# Shaping a minibinder to a PaaI family thioesterase

A phenylalanine lies amid the β-strands that form this site on a PaaI family thioesterase from Gammaproteobacteria, with polar and charged side chains around it. All structures here are computed, and each change in binding reflects a model's assessment of the interface rather than a measurement.

Target: MNDSENPKLEAVRQLPLHRHLGVTDLTAGEGRSELWLTVGEASTNPAGVLHGGVLYMLCDVASYTALLSVLDHAREAATHDIHVSVMAPATPGERVRFCGRVVQQGKRLVFTEAEARAGDRLLATARVTKTVFTPRGG

Starting binder, 65 residues: QLLPYEMLESAAKAFQMFLAENPEVAGLSQREQFRVFWDEVLGNDEYTEQDFEDYYDAIMAILAQ

Predicted complex (target, then binder):
């Protein structure tokens, strides 16, 4: 087993926005990822349920980290397109699991999926297309 | 083994952006333009020529809507 982790995964764990929202327990390997969110004050909308935008964003993070687990460390990825279907709300105190997976890798266009669940309740599914490139000067 | 429809739509948008960003291919036929996009962006070494044809047909059908 190669245990050399893409250093960008730790950058994702430490991002101030993710820490502020309460994102924890990010793991990724073999084109799959998992991360957790406990719904709290920072992640709720005015109706008192998990903010839709946080849900969209963390589906994108799950997709990205799944890709990072198989991506050449010298390459970067950016979201080209994200499509999210929301099925159910989550309330403060609930733990939400986001799972990502790489579906298909083209040379510079990668297709991924993500989903969010609170226990057995499906909250959202996502399809995310990433562009992959080598940074200039990098 | 075509991608789901929403992902094909995303690929179709990527093709349009590719054409806009690579005006040097404007003189090629649509099929030739897609071949360049396939070779540089969408495809990989594991795809066959039948995969090319299937993706070409599917994406052109989306763009024709």
């Amino acid at each position: 087993m190669n245990d050399s982790e893409n250093p960008k995964l730790e950058a994702v764990r430490q991002l101030p926005l993710h820490r502020h929202l309460g994102v924890t327990d990010l793991t990724a390997g073999e084109g799959r990822s998992e991360l957790w969110l406990t719904v709290g004050e920072a992640s709720t909308n005015p109706a008192g349920v998990l903010h839709g935008g946080v849900l969209y964003m963390l589906c994108d993070v799950a997709s990205y980290t799944a890709l990072l687990s198989v991506l050449d460390h010298a390459r970067e990825a950016a979201t080209h397109d994200i499509h999210v279907s929301v099925m159910a709300p989550a309330t403060p105190g609930e733990r939400v699991r986001f799972c990502g997976r790489v579906v298909q890798q083209g040379k510079r266009l990668v297709f991924t999926e993500a989903e969010a669940r609170a226990g057995d309740r499906l909250l959202a599914t996502a399809r995310v297309t990433k562009t992959v490139f080598t940074p200039r000067g990098g | 083994q075509l991608l789901p429809y929403e992902m094909l739509e995303s690929a179709a948008k990527a093709f349009q952006m590719f054409l806009a960003e690579n005006p040097e291919v404007a003189g090629l036929s649509q099929r030739e333009q897609f071949r360049v996009f396939w070779d540089e962006v969408l495809g990989n070494d594991e795809y066959t020529e039948q995969d090319f044809e299937d993706y070409y047909d599917a994406i052109m059908a989306i763009l024709a809507q």

That phenylalanine is the target's F111. The binder's first helix lies across the strands, reaching target residues H80, D81, F111 and R127, while the end of its second helix meets the target's loop at K107 and R108. Each round alters the working design, the best so far, and is compared with it. Substitutions always refer to the binder.

## The strands around F111 and R127

Round 1 tries E6I/L42F, and the prediction is favorable. In helix 1, I6 trades a salt bridge with the target's R127 for packing against R127 and H83. In helix 2, F42 rests on the target's F111, as leucine did. Added nonpolar contact may outweigh the lost bridge and a lost hydrogen bond from binder Y55 to target Q104, though neither substitution is tested alone. Both enter the working design.

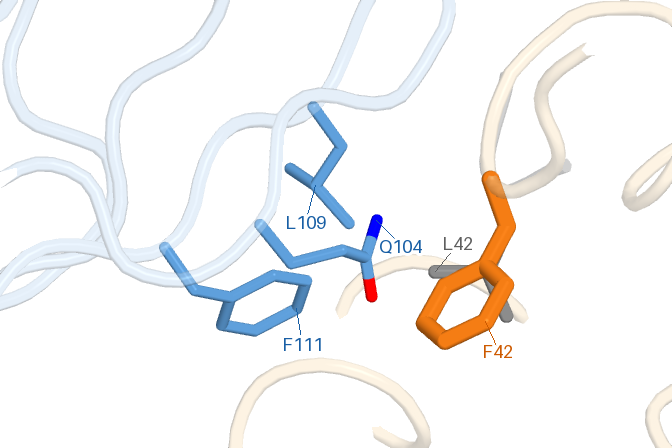
L42F beside target Q104, L109 and F111, with the old side chain gray, the new one orange and target residues blue. Only one of the repeated predictions is pictured each time, with dashes for its possible hydrogen bonds; the text counts only contacts that most of the models share.

In round 2, P4D makes the modelled interface plausibly more stable. Proline, in the binder's opening loop, only leans on the target's R127, whereas aspartate forms a salt bridge with it. Charge pairing is the likely benefit, and binder V41 also gains contact with target L109. D4 is kept.

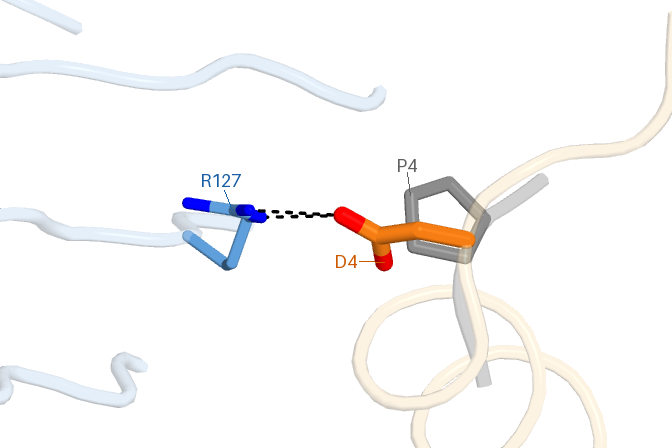
P4D beside target R127.

Round 3 swaps in M7H/A14V, leaving a much weaker predicted binder. Beforehand, these helix 1 positions touch the target's V103, F111 and R127 (M7) and H80 (A14). The variant cannot be placed reliably, so there are no new contacts to explain the loss. The pair is dropped.

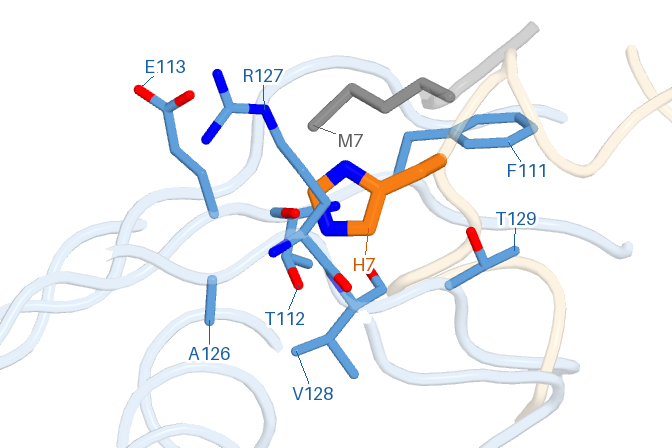
M7H, laid onto the earlier design's pose, near target F111, T112, E113 and R127.

## The K107 loop and the binder's N-terminus

With K13H/F37Q/G43K in round 4, the predicted interaction suffers badly. K13 in helix 1 only grazes target H80 and D81, and F37 in helix 2 grazes L109, but the loop residue G43 bonds through its backbone to K107. A lysine there could repel K107, although the uncertain pose leaves the cause open. None is retained.

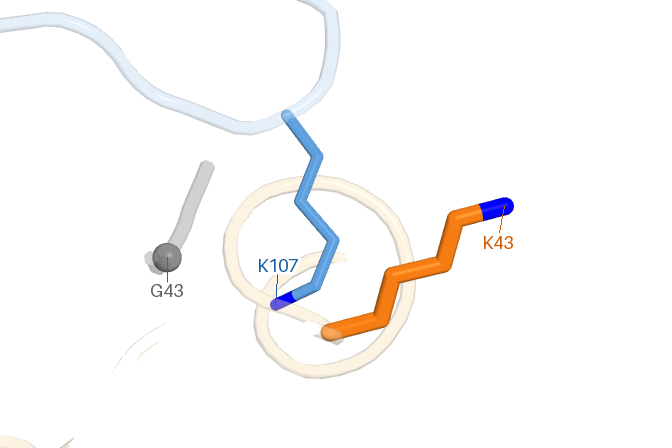
G43K, laid onto the earlier design's pose, beside target K107.

Round 5 tries D4S, which is computed to be strongly unfavorable. Short, neutral serine hardly reaches the target's R127, and the salt bridge disappears. New contact between binder M7 and target E113 does not compensate. Since aspartate outperforms both proline and serine, its charge probably matters, and it stays.

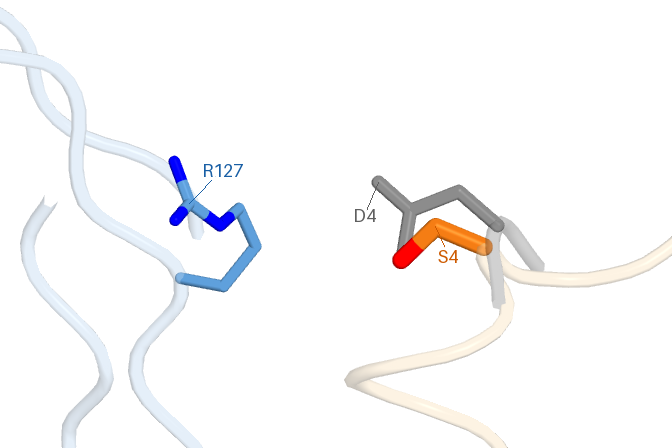
D4S beside target R127.

After G43F in round 6, the modelled interface is plausibly less stable. Phenylalanine lies against the target's K107 and preserves the bond between the two backbones, but another hydrogen bond to K107 is lost. Glycine may allow a close approach that larger residues hinder, so G43 remains.

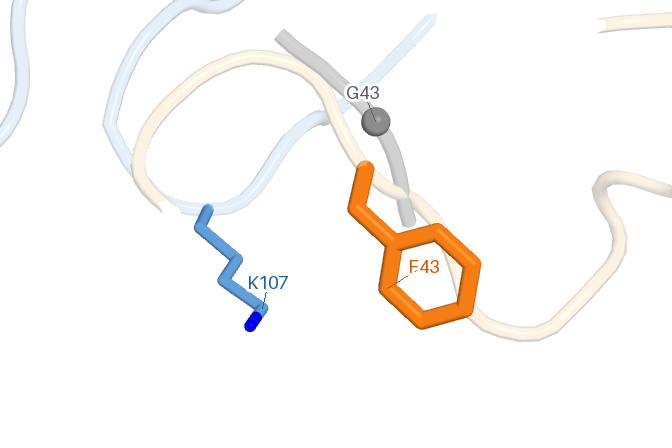
G43F beside target K107.

## Helix 1 across the strands

Round 7 introduces M7H/M17E/Y47F and yields a stronger predicted binder. H7 gives up methionine's contact with target V103 but still packs against F111 and R127, adding hydrogen bonds to E113 and the backbone of T112. Further along the helix, E17 hydrogen-bonds to H80, which methionine merely brushed, while binder S10 and A14 loosen their hold on that histidine. The loop residue F47 stays against Q104 without tyrosine's hydrogen bond.

The new polar contacts could explain the gain, but credit cannot be divided. M7H also appears in round 3, so its companions evidently matter. All three are carried forward.

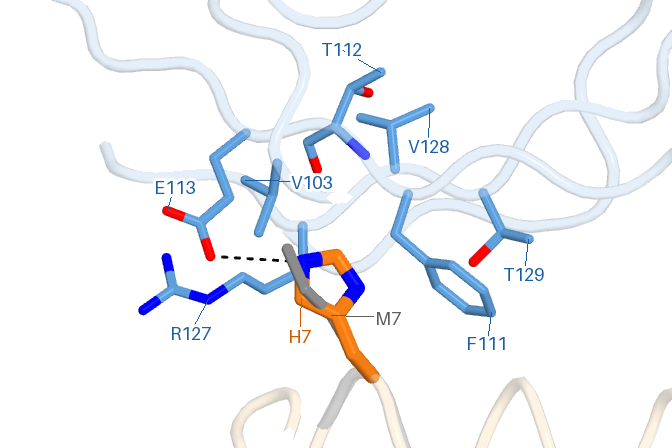
M7H among target V103, F111, T112, E113 and R127.

In round 8, the predicted interaction suffers greatly with L3I/I6V/A11Y. I3, in the opening loop, loses leucine's contacts with target Q104 and F111, and the smaller V6 leaves H83 and scarcely touches R127. Y11 reaches Q104 as well as F111, but the binder shifts and its D4 parts from R127. A bulky ring replacing alanine may force that shift. Despite a new salt bridge from binder K13 to target D81, the set is discarded.

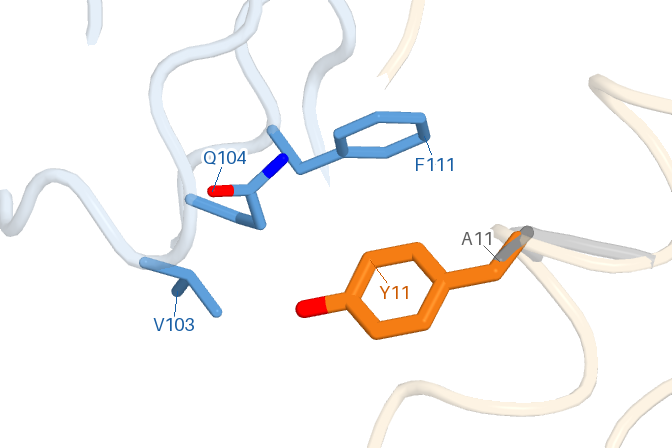
A11Y near target V103, Q104 and F111, with the old binder laid onto the new pose.

Round 9 tests A11V/E17D/D39G, and the prediction is very unfavorable. V11 still touches the target's F111, and G39 in helix 2 gains a backbone hydrogen bond to K107. However, D17 loses the bond to H80, perhaps because aspartate is a carbon shorter than glutamate. Binder H7 also separates from target E113. The working design stands.

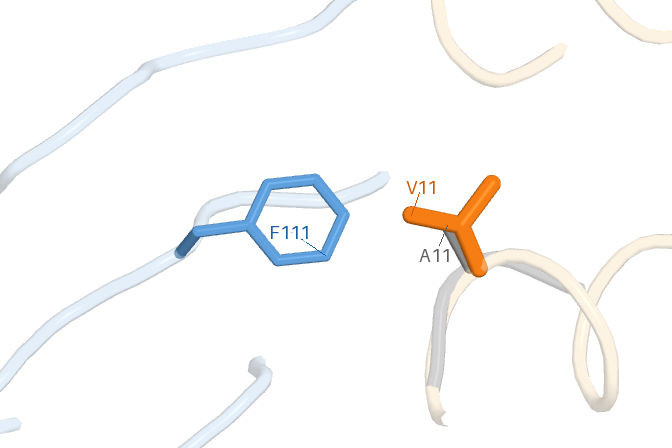
A11V against target F111.

## The periphery and the R108 side

With V25L in round 10, the modelled interface is plausibly as stable as before. Neither side chain at this binder loop position makes lasting contact with the target, which fits the lack of effect. Valine is retained.

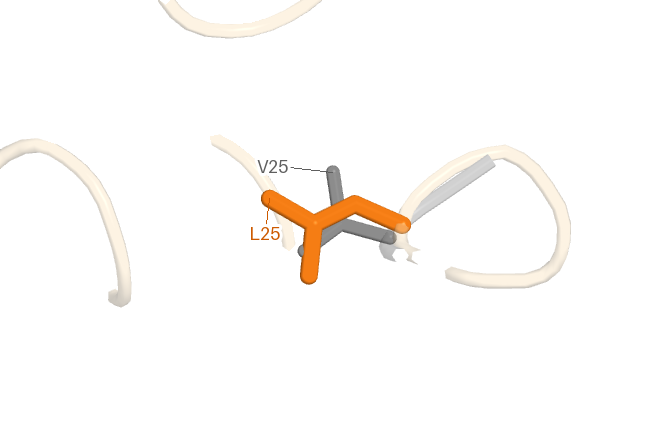
V25L, with no target residue close enough to draw.

Swapping in L3R/E40N in round 11 gives a far weaker predicted binder. L3 had covered target Q104 and F111, while E40 in helix 2 held R108 through a salt bridge and a backbone hydrogen bond. No dependable pose emerges. Putting charge on a nonpolar contact and removing it opposite an arginine could each be costly, and both substitutions are dropped.

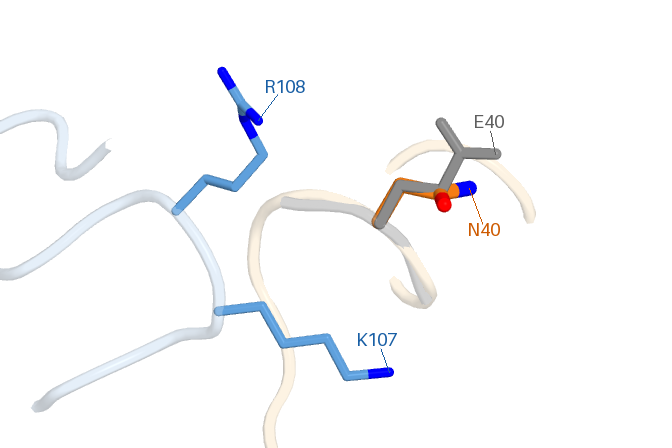
E40N near target K107 and R108.

In round 12, F18M makes the predicted interaction suffer severely. F18 in helix 1 only skims the target's R108, and the variant has no trustworthy placement, so contacts do not explain the result. The ring might support the binder's own fold. It stays.

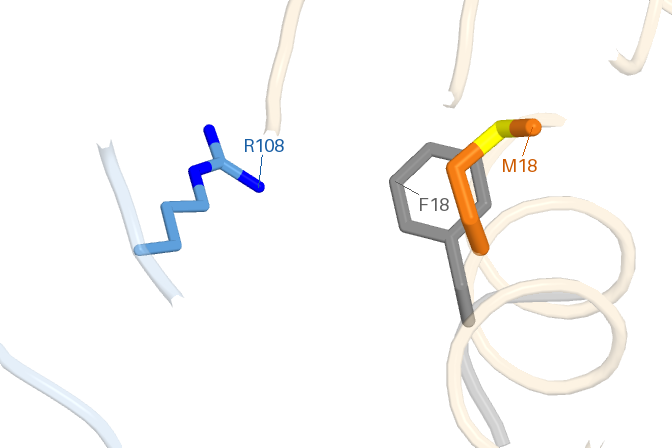
F18M near target R108.

## The contacts with E113, H80 and Q105

Round 13 brings H7E/E17G/Y55Q, computed to be highly unfavorable. E7 still packs against the strands but loses histidine's hydrogen bonds and sets a negative charge beside the target's E113. G17 abandons H80 and may also weaken the helix. Q55, in helix 3, preserves tyrosine's hydrogen bond to Q104, which makes the other two likelier causes. None is adopted.

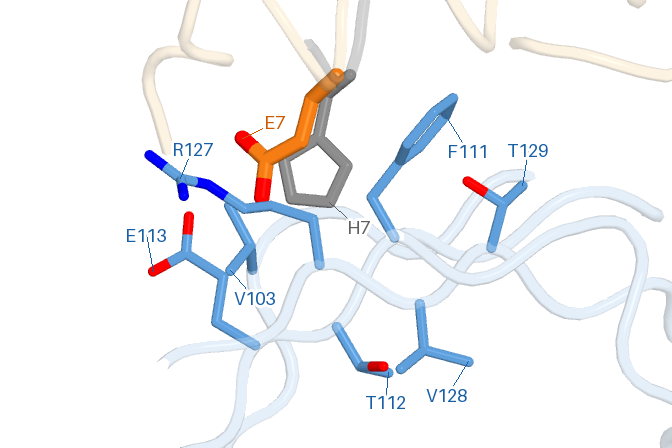
H7E near target F111, T112, E113 and R127.

After A14L/N44T in round 14, the modelled interface is plausibly much less stable. A14 had sat just within reach of target H80 and L109, and the loop residue N44 had bonded to the backbone of Q105. Leucine may be too large, or threonine too short, but without a credible pose these remain guesses. Both are set aside.

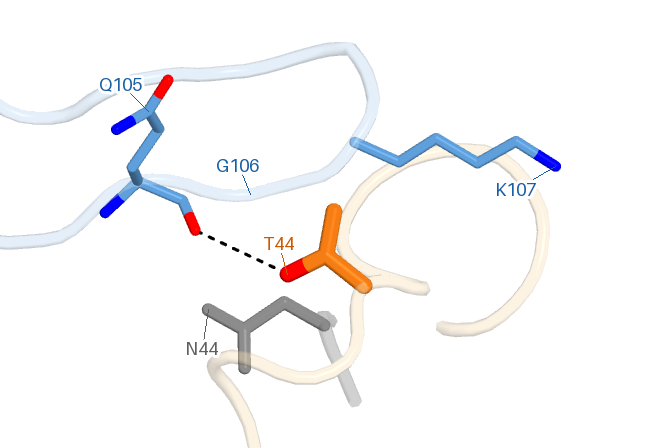
N44T beside target Q105, G106 and K107.

Round 15 swaps in A14V alone, leaving a predicted binder about as good as before. Valine packs against target H80 and L109, but binder H7 loses its hydrogen bond to E113, and the effects may cancel. Valine is therefore tolerated in this background, so the round 3 result does not rule it out generally. Alanine remains.

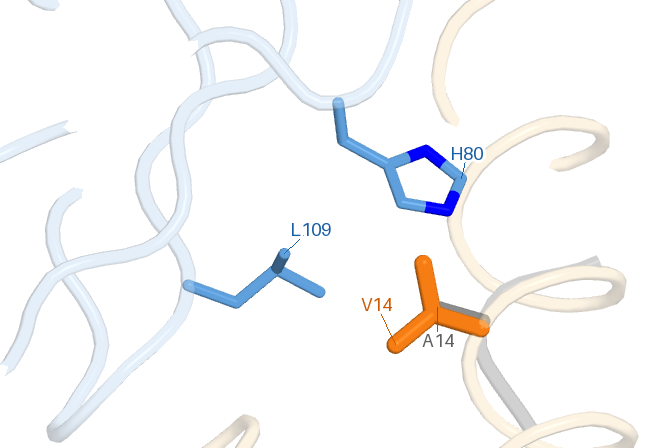
A14V between target H80 and L109.

In round 16, the predicted interaction is essentially unaffected by A14V/A26S. V14 again meets target H80 and L109, and the bond from binder H7 to E113 again disappears. Loop position 26 has no steady target contact as either alanine or serine. Neither substitution is kept.

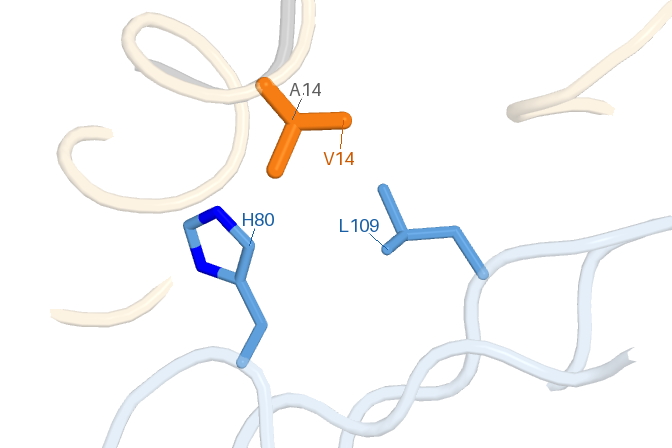
A14V, from the A14V/A26S variant, near target H80 and L109.

## The whole interface

The best design comes from round 7 and carries P4D/E6I/M7H/M17E/L42F/Y47F. Its interface is confidently modelled, and it is predicted to bind far better than the starting design.

Final binder: QLLDYIHLESAAKAFQEFLAENPEVAGLSQREQFRVFWDEVFGNDEFTEQDFEDYYDAIMAILAQ

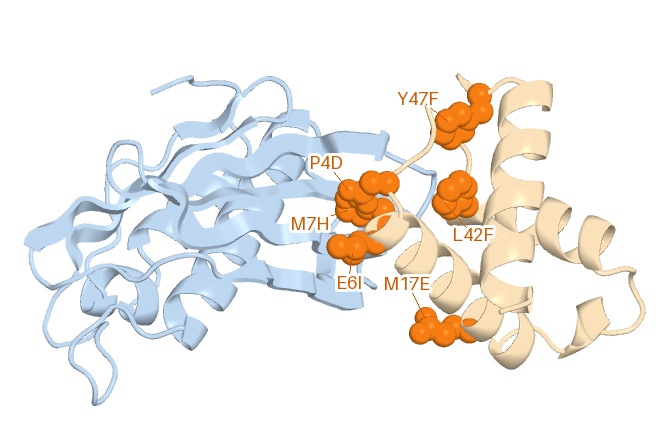
The final complex, with the target pale blue, the binder pale orange and side chains that differ from the start as orange spheres.

The predictions favor a binder that covers the target's F111 with nonpolar side chains at positions 3 and 42 and a small alanine at 11. Target R127 is best met by aspartate at 4, the clearest single-position preference, with isoleucine at 6 packing alongside. Histidine at 7 bonds to target T112 and E113, serine at 10 to D81, and glutamate at 17 to H80, although these contributions are not isolated.

Along the target's loop, the favored arrangement has binder V41 and G43 pairing backbone to backbone, E40 opposite R108, and N44 bonded to the backbone of Q105. Binder F47 and Y55 flank target Q104.

The predictions argue against losing the charge at 4, enlarging G43 or replacing F18 with methionine. More tentatively, since these changes come only in combinations, they discourage an acid at 7, a shorter side chain at 17, and bulky residues at 11 or 14.